The target is a restriction endonuclease from Microbacteriaceae.

Target sequence: MPTTPSELVHVITRTPLRYATEAQLQEQLAAALTASGNDVTREVVLSDGSSRIDLMVGRIGLEVKVKGSLPDVRRQLSRYARTGDLDALILVTTRSAHHTIPATLAGIPLHLCSLVGVRL

Starting nanobody, numbered sequentially along the chain: QVQLVESGGGLVQSGDSLRLSCTASGRSISDYWLGWYRQAPGKRRELVADIDIDGNTKYADSVKGRFTISRDNTKDTVYLQMNSLKPEDTAVYYCNALNEDTMEEYWGKGTQVTVSS

Modelled complex:
């Protein structure tokens, strides 16, 4: 069953991904993680009542970004991490501009899953 | 660089009140989200309360109505007033300061709160 953030990142980075939209990317990620034996929930509203994270596997949250500024992404991740709902947070991004994030935030690890340069 | 120092912890009986304080040195806290977390032995660290730069507050469900977070930016201090304490509130309480735009974050070393029956 369980699962570490690094294992989830490994599944994602080994999966051939083809998408035109962020929604298609989220769909493919959910399918890949499910196929590897994980229970994936999508579009989960967090306990602050206003944050919605793209994917969850247990208490590991995954947020998918294909656009957006670094400050906006940082604020979003900070809000998620401070909810107390998560044991870890993975940023899955197609943008190299999003690569500057700390290894931990609000007591949980942050993992970067870069899809930059993964071209098929 | 910011240092956070908690105070006000101790041993109390169920139903008692305690007030925790956390004072920052090195930099003004006015641009930081401030929060209190707690960790009991063998458990995950959990958010107890936080307060943003505008004074908006958020609480864990287990403490709503009993705990109140507040900030005094002129003293670089965040407070946690804890009323109607229960044995399940026993934990090390940690102060946290976070700038959400830069992700700059600081933690205190913690203060023990023990609530006996």
């Amino acid at each position: 069953m369980p699962t570490t953030p690094s294992e989830l990142v490994h599944v994602i980075t080994r999966t051939p991904l083809r998408y035109a939209t962020e929604a298609q990317l989220q769909e493919q990620l959910a399918a890949a993680l499910t196929a590897s034996g994980n229970d994936v929930t999508r579009e989960v509203v967090l306990s602050d009542g206003s944050s919605r994270i793209d994917l969850m596997v247990g208490r590991i949250g995954l947020e998918v970004k294909v656009k957006g500024s670094l400050p906006d992404v940082r604020r979003q991740l900070s809000r998620y991490a401070r909810t107390g709902d998560l044991d870890a947070l993975i940023l899955v991004t197609t943008r190299s501009a999003h690569h500057t994030i700390p290894a931990t935030l609000a007591g949980i690890p942050l993992h970067l899953c870069s899809l930059v340069g993964v071209r098929l | 660089q910011v240092q956070l120092v908690e105070s006000g912890g101790g041993l109390v009986q169920s139903g008692d009140s305690l007030r925790l304080s956390c004072t920052a040195s090195g930099r003004s806290i006015s641009d930081y989200w401030l929060g209190w977390y707690r960790q009991a032995p063998g458990k995950r660290r959990e958010l107890v309360a936080d307060i943003d730069i505008d004074g908006n507050t958020k609480y864990a469900d287990s403490v709503k109505g009993r705990f109140t977070i507040s900030r005094d930016n002129t003293k670089d201090t965040v407070y946690l007033q804890m009323n109607s304490l229960k044995p399940e509130d026993t934990a090390v309480y940690y102060c946290n300061a976070l700038n959400e735009d830069t992700m700059e974050e600081y933690w205190g070393k913690g203060t023990q709160v023990t609530v006996s029956s």

All structures here are computed, and every effect on binding is a prediction drawn from the modelled interface, not a measurement.

## Mutant 1: E105->P

Consider E105->P in the binder's CDR3: predicted affinity falls sharply relative to the starting design. The glutamate lies against target L105 and hydrogen-bonds to the backbone of target A106. With proline, the binder cannot be placed reliably on the target. Proline has no side-chain group to make that bond and also restricts the backbone, and either could be responsible. The starting sequence remains the working design.

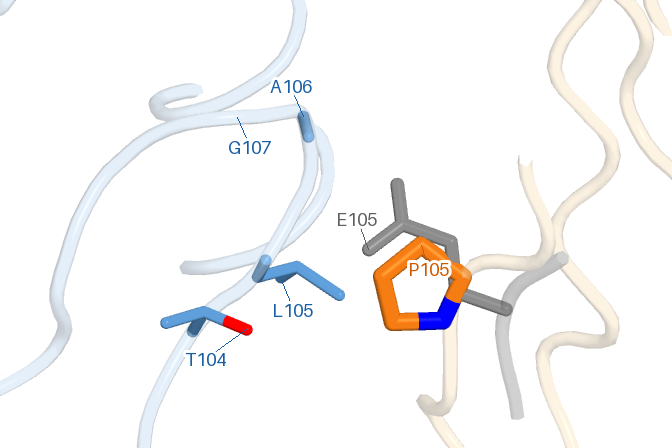
E105->P laid onto the earlier pose near target L105 and A106, with the old side chain gray, the new one orange and target residues blue. These views use one predicted model apiece and draw its polar contacts as dashes; the discussion ignores those that don't recur across predictions.

## Mutant 2: L34->Y

With L34->Y in CDR1, predicted binding improves. The leucine only grazes target R82, and the tyrosine makes no consistent target contact in this model. Elsewhere, binder E100 comes to rest against target S78, while binder D101 stops packing against target R75. The larger ring may act indirectly by adjusting how the loops sit, but the contacts do not explain the gain. Y34 enters the working design.

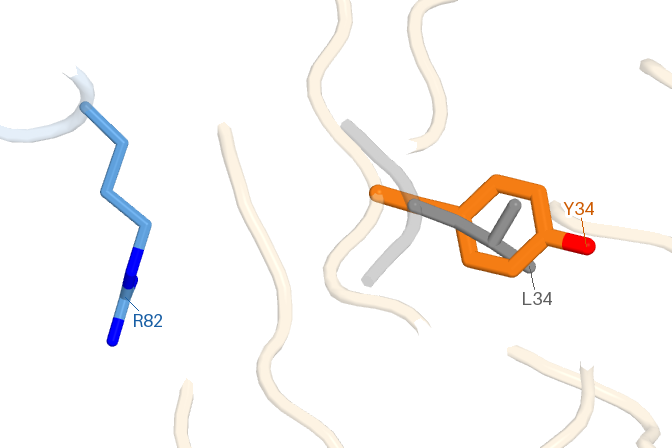
L34->Y, shown with target R82.

## Mutant 3: E100->P

In the model, E100->P in CDR3 appears to boost binding. The glutamate lies along target R75, S78 and R82, forms salt bridges with R79 and R82, and has a backbone hydrogen bond to S78. Proline gives up the salt bridges, keeps the R75 packing and the S78 bond, and adds a backbone-to-backbone hydrogen bond with R75. Binder W33 also gains contact with target S78 and R79.

An acid looks like the natural partner for this arginine-rich helix, but a compact, rigid residue that seats the loop closely seems to be worth more here. P100 is carried forward.

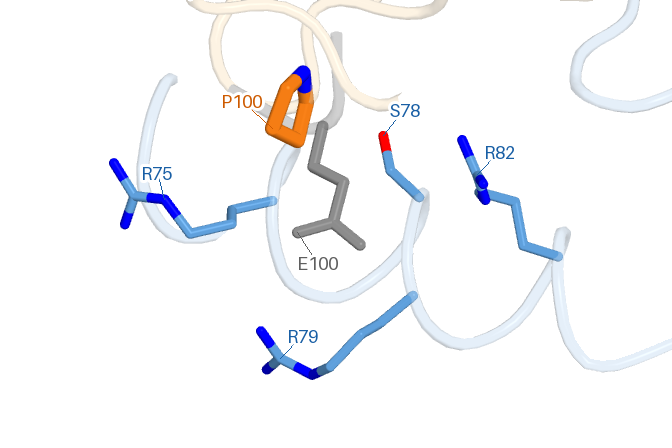
E100->P, shown with target R75, S78, R79 and R82.

## Mutant 4: M103->L

The M103->L mutant, in CDR3, is expected to lose much of the working design's affinity. Methionine reaches into a largely hydrophobic pocket formed by target R74, L77, I101, P102, L105 and L110. Leucine still touches R74, P102 and L105 but loses L77, I101 and L110. Both side chains are nonpolar, so the likely difference is shape: leucine is shorter and branched, whereas methionine can extend and bend to fit. M103 stays.

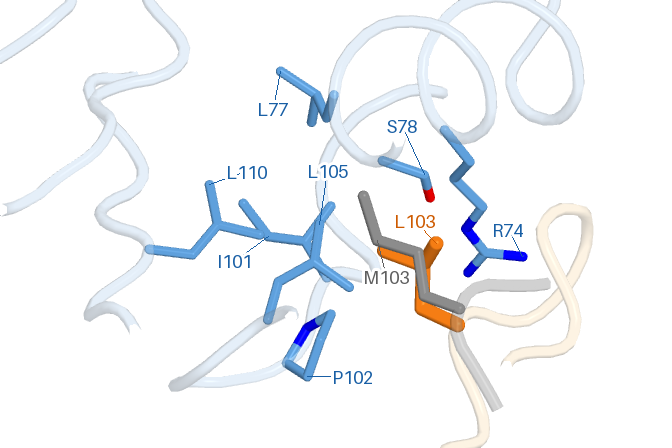
M103->L, shown with target R74, L77, I101, P102, L105 and L110.

## Mutant 5: M103->E

Consider M103->E at the same CDR3 site: computed affinity is greatly lowered. Where methionine fills the pocket, the glutamate mutant yields no dependable binding arrangement. Glutamate has nearly the same length, but it would put a charge among the target's leucines and isoleucine, a cost that nearby target R74 presumably cannot offset. The mutation is dropped.

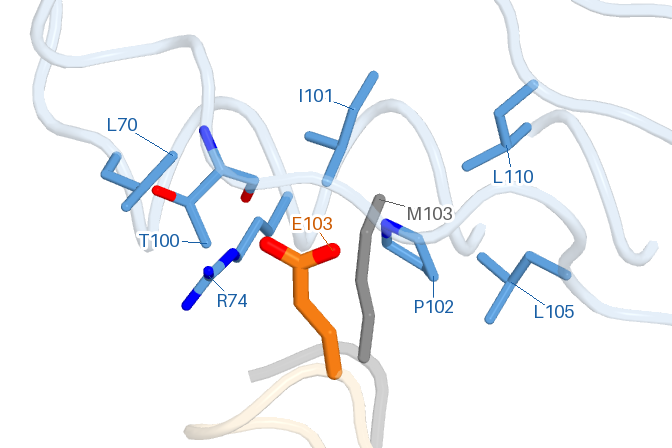
M103->E laid onto the earlier pose, with target R74, I101, P102, L105 and L110.

## Mutant 6: D101->E

For D101->E in CDR3, modelled binding improves on the working design. Aspartate offers only a salt bridge to target R75. Glutamate retains it, packs against target P71 and R75, and gains a backbone hydrogen bond to target R74. With the charge unchanged, the extra methylene probably helps by letting the residue lie along the helix. E101 joins Y34 and P100 in the working design.

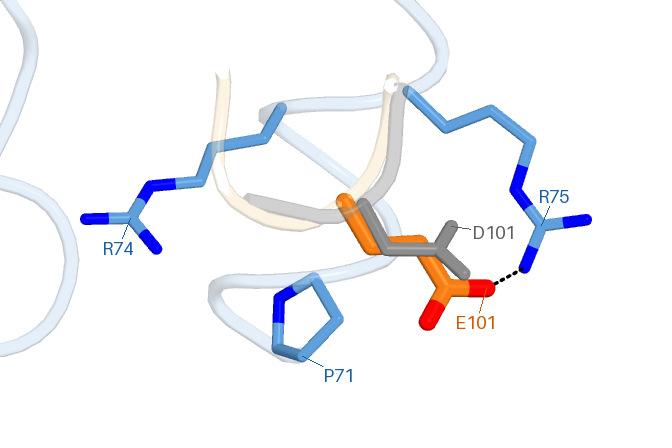
D101->E, shown with target P71, R74 and R75.

## Mutant 7: M103->L with E101 in place

On the updated working design, M103->L again appears to compromise predicted binding severely. As before, leucine keeps target R74, P102 and L105 and misses L77, I101 and L110. This time binder P100 also loses its backbone bond to target S78, and binder E105 comes away from target L105. A poor fit in the pocket seems to loosen CDR3 on both sides, and E101 does not rescue it. Methionine is retained.

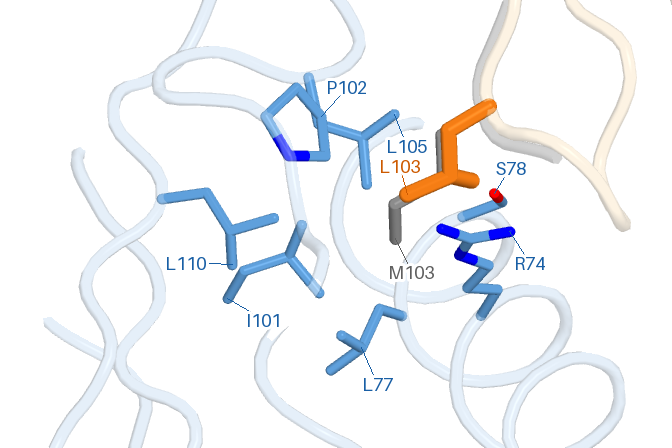
M103->L in the E101 background, shown with target R74, L77, I101, P102, L105 and L110.

## Mutant 8: L98->H

The L98->H mutant, in CDR3, is predicted to lose a great deal of affinity. Leucine sits against both target R82 and target L105, linking the arginine-bearing helix to the hydrophobic patch beside it. With histidine, the model finds no convincing placement for the binder. A flat, polar ring is probably a poor match for a space bounded by a leucine and an arginine's side chain. L98 stays.

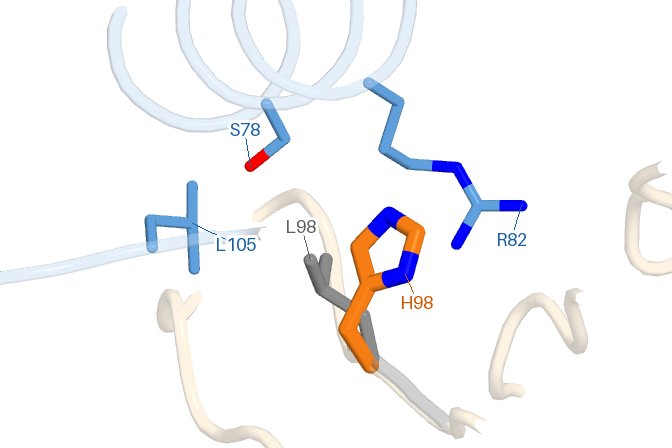
L98->H laid onto the earlier pose, with target S78, R82 and L105.

## Mutant 9: W33->A

Consider W33->A in CDR1: expected affinity drops far below that of the working design. Tryptophan spreads across target R75, S78, R79 and R82, and its broad aromatic face is well suited to lying against arginines. Alanine makes no lasting contact, and the binder shifts position. Target R82 loses a hydrogen bond from binder N96 and another that the Y34 backbone makes in the working design, while binder P100 no longer packs against target R75. The ring therefore seems to hold its neighbours in register as well as supplying surface, and it is kept.

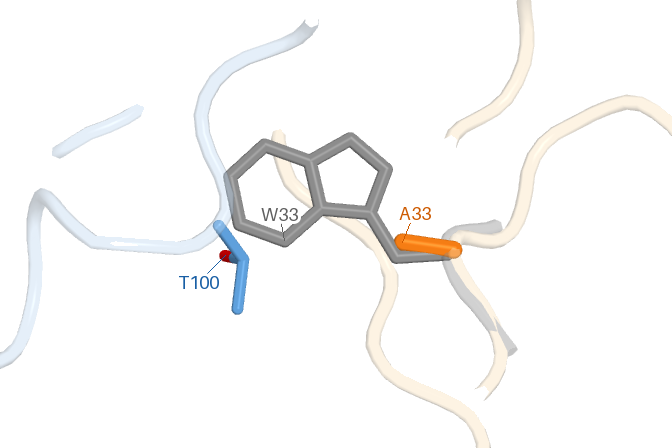
W33->A, with the old binder laid onto the new pose and target T100 drawn.

## Mutant 10: L98->G

With L98->G in CDR3, predicted binding deteriorates badly. Glycine removes the side chain that touches target R82 and L105, and the modelled complex becomes too uncertain to read. An unfilled gap and a more flexible loop are both plausible causes. The working design is unchanged.

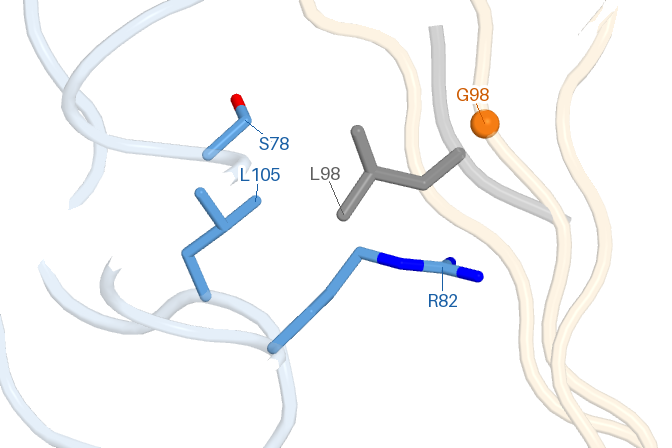
L98->G laid onto the earlier pose, with target S78, R82 and L105.

## Mutant 11: E101->P

By computation, E101->P in CDR3 appears to be roughly neutral. Proline preserves the packing against target P71 and R75 but loses the R75 salt bridge and the backbone bond to target R74. Elsewhere, binder K58 gains a hydrogen bond to the backbone of target R82, and binder W33 loses touch with target R75.

Glutamate and proline both reach P71, which aspartate does not, so packing may matter more than charge at this position. The K58 bond could also be compensating. With no clear gain, E101 stays.

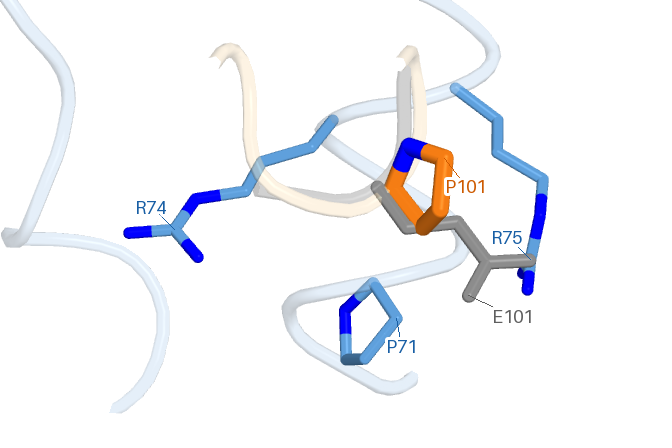
E101->P, shown with target P71, R74 and R75.

## Mutant 12: L98->V

The L98->V mutant, in CDR3, is expected to bind far more weakly than the working design. Valine is hydrophobic too, yet the model cannot settle on a bound arrangement for it. It is shorter and branches next to the backbone, so it probably cannot span target R82 and L105. Together with histidine and glycine, this suggests that the site needs leucine's reach and shape as well as its nonpolar character. L98 is kept.

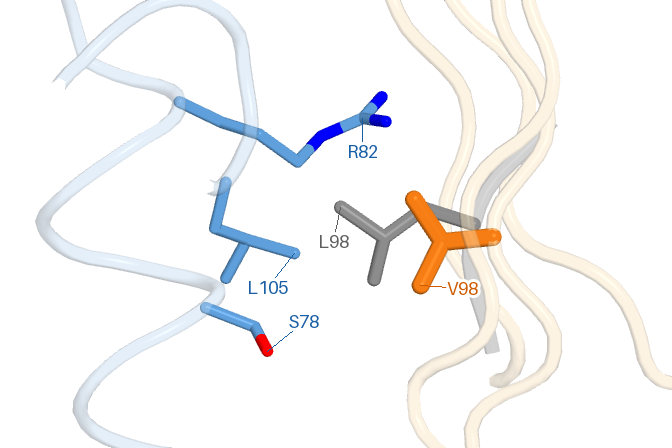
L98->V laid onto the earlier pose, with target S78, R82 and L105.

## Mutant 13: W33->I

Consider W33->I in CDR1: predicted affinity is lowered, though less drastically than with alanine. Isoleucine holds on to target R82 but leaves R75, S78 and R79 uncovered. Binder Y34 and N96 lose their hydrogen bonds to target R82, binder L98 no longer rests against it, and binder K58 brings its own positive charge close to it. Some hydrophobic bulk evidently helps, but it does not seem to replace a wide aromatic surface. W33 stays.

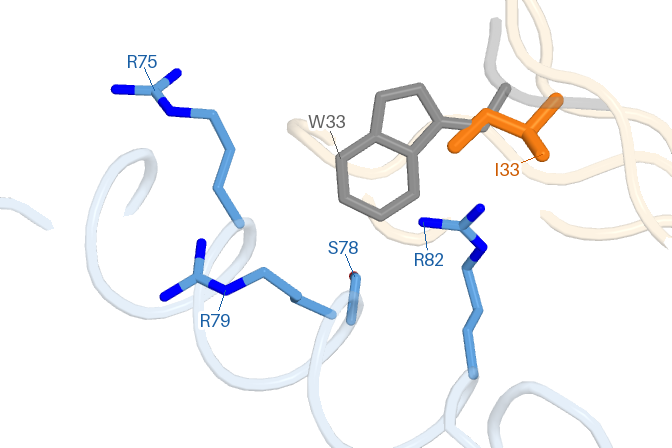
W33->I, shown with target R75, S78, R79 and R82.

## Mutant 14: M103->G

For M103->G in CDR3, computed binding deteriorates steeply. Glycine has nothing to put into the pocket running from target R74 and L77 to L110, and no credible complex emerges. Taken with leucine and glutamate, this points to the long, nonpolar methionine as an anchor for the loop. The mutation is discarded.

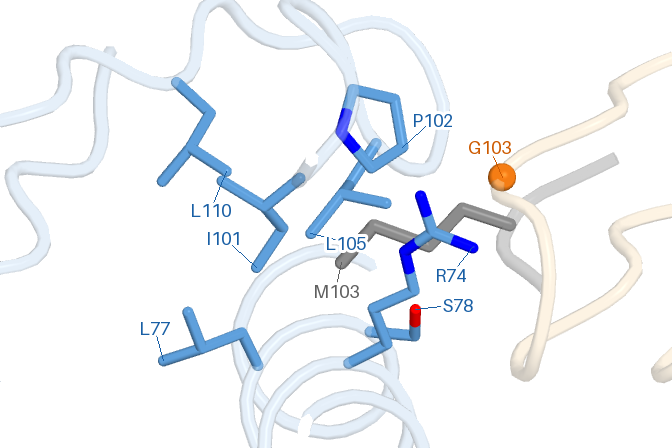
M103->G, shown with target R74, L77, I101, P102, L105 and L110.

## Mutant 15: P100->S

In the prediction, P100->S in CDR3 appears to weaken binding greatly. Serine reproduces proline's own contacts, packing against target R75 and keeping the backbone bonds with R75 and S78. The losses lie elsewhere: binder W33 parts from target R75 and S78, and binder L98 from target R82. Proline's contribution may thus be to hold a loop shape that lets other residues pack. P100 is retained.

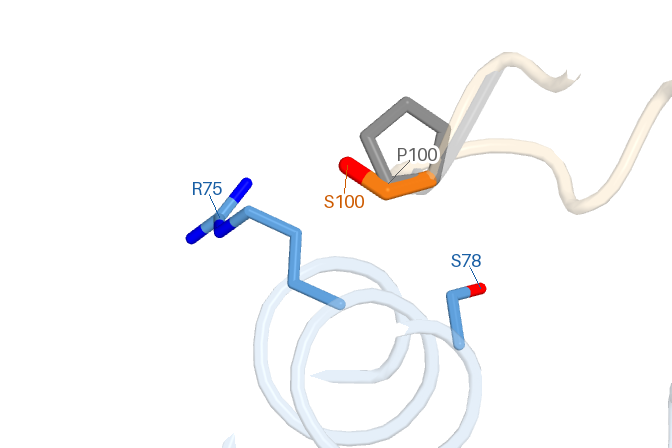
P100->S, shown with target R75 and S78.

## Mutant 16: P100->N

The P100->N mutant, in CDR3, is predicted to suffer a large loss of affinity. Proline's close fit against target R75 and S78 gives way to a complex that cannot be modelled with confidence. Like serine and the original glutamate, asparagine is polar and leaves the backbone freer, which is consistent with a preference for the rigid ring. Proline stays.

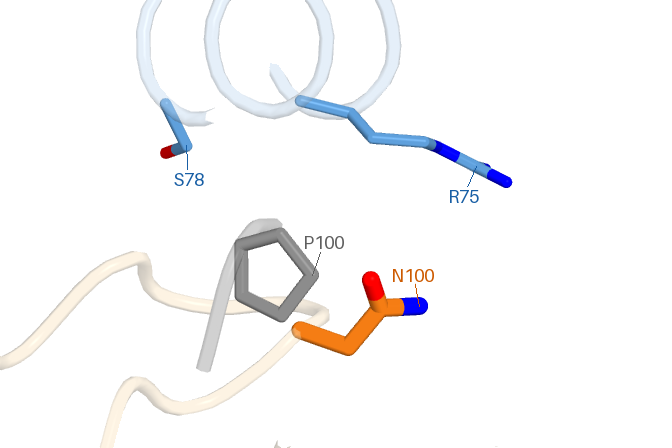
P100->N laid onto the earlier pose, with target R75 and S78.

## Mutant 17: N96->G

Consider N96->G at the base of CDR3: modelled affinity is much reduced. Asparagine hydrogen-bonds to target R82, and with glycine the binder has no well-defined position on the target. The missing bond may be the cause, but glycine could also loosen the foot of the loop, and this mutant does not separate the two. N96 is kept.

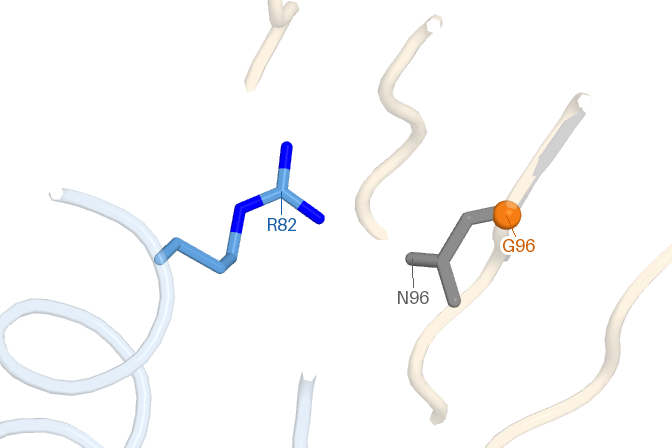
N96->G laid onto the earlier pose, with target R82.

## The resulting design

The best design overall is mutant 6, which carries L34->Y, E100->P and D101->E. It is predicted to bind far better than the starting nanobody, although its modelled interface is only moderately confident.

Final sequence: QVQLVESGGGLVQSGDSLRLSCTASGRSISDYWYGWYRQAPGKRRELVADIDIDGNTKYADSVKGRFTISRDNTKDTVYLQMNSLKPEDTAVYYCNALNPETMEEYWGKGTQVTVSS

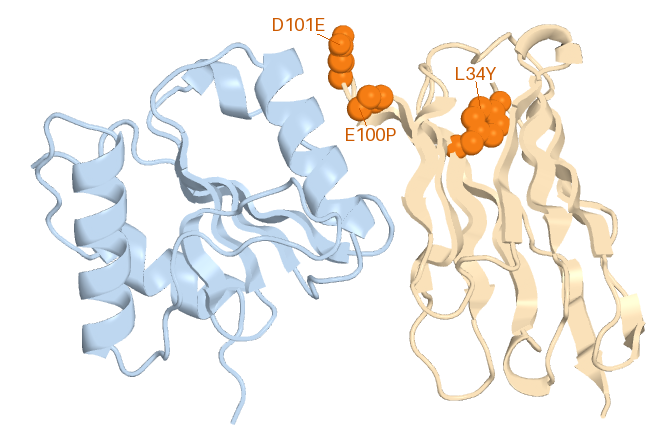
The whole final complex, with the target pale blue, the binder pale orange and the side chains that differ from the start as orange spheres.

## What the target wants

The predictions favor a binder that covers the target's arginine-rich helix, from P71 to R82, and fills the adjacent hydrophobic pocket. Along the helix, they favor a broad aromatic at binder position 33 and a rigid proline at 100. Position 101 does best with a residue that packs against target P71 and R75, with glutamate and proline about equal. Tyrosine is preferred to leucine at 34, for reasons that remain unclear.

The pocket lined by target L77, I101, P102, L105 and L110 calls for a long, unbranched, nonpolar side chain, supplied by binder M103. Binder L98 spans target R82 and L105, and none of its tested replacements is tolerated. Binder N96 and E105, which hydrogen-bond to target R82 and the A106 backbone respectively, are worth keeping, though each is probed by only one drastic mutation. Binder D50 and R44 form salt bridges with target R82 and D87 respectively, and binder W107 rests on target A106, but these positions are untested.

The predictions argue against shrinking the side chains at 33, 98 or 103, putting charge into the pocket, or replacing P100 with a flexible polar residue. Even conservative hydrophobic swaps at 98 and 103 are costly. Despite the target's many arginines, close fit and loop shape appear to count for more than additional salt bridges.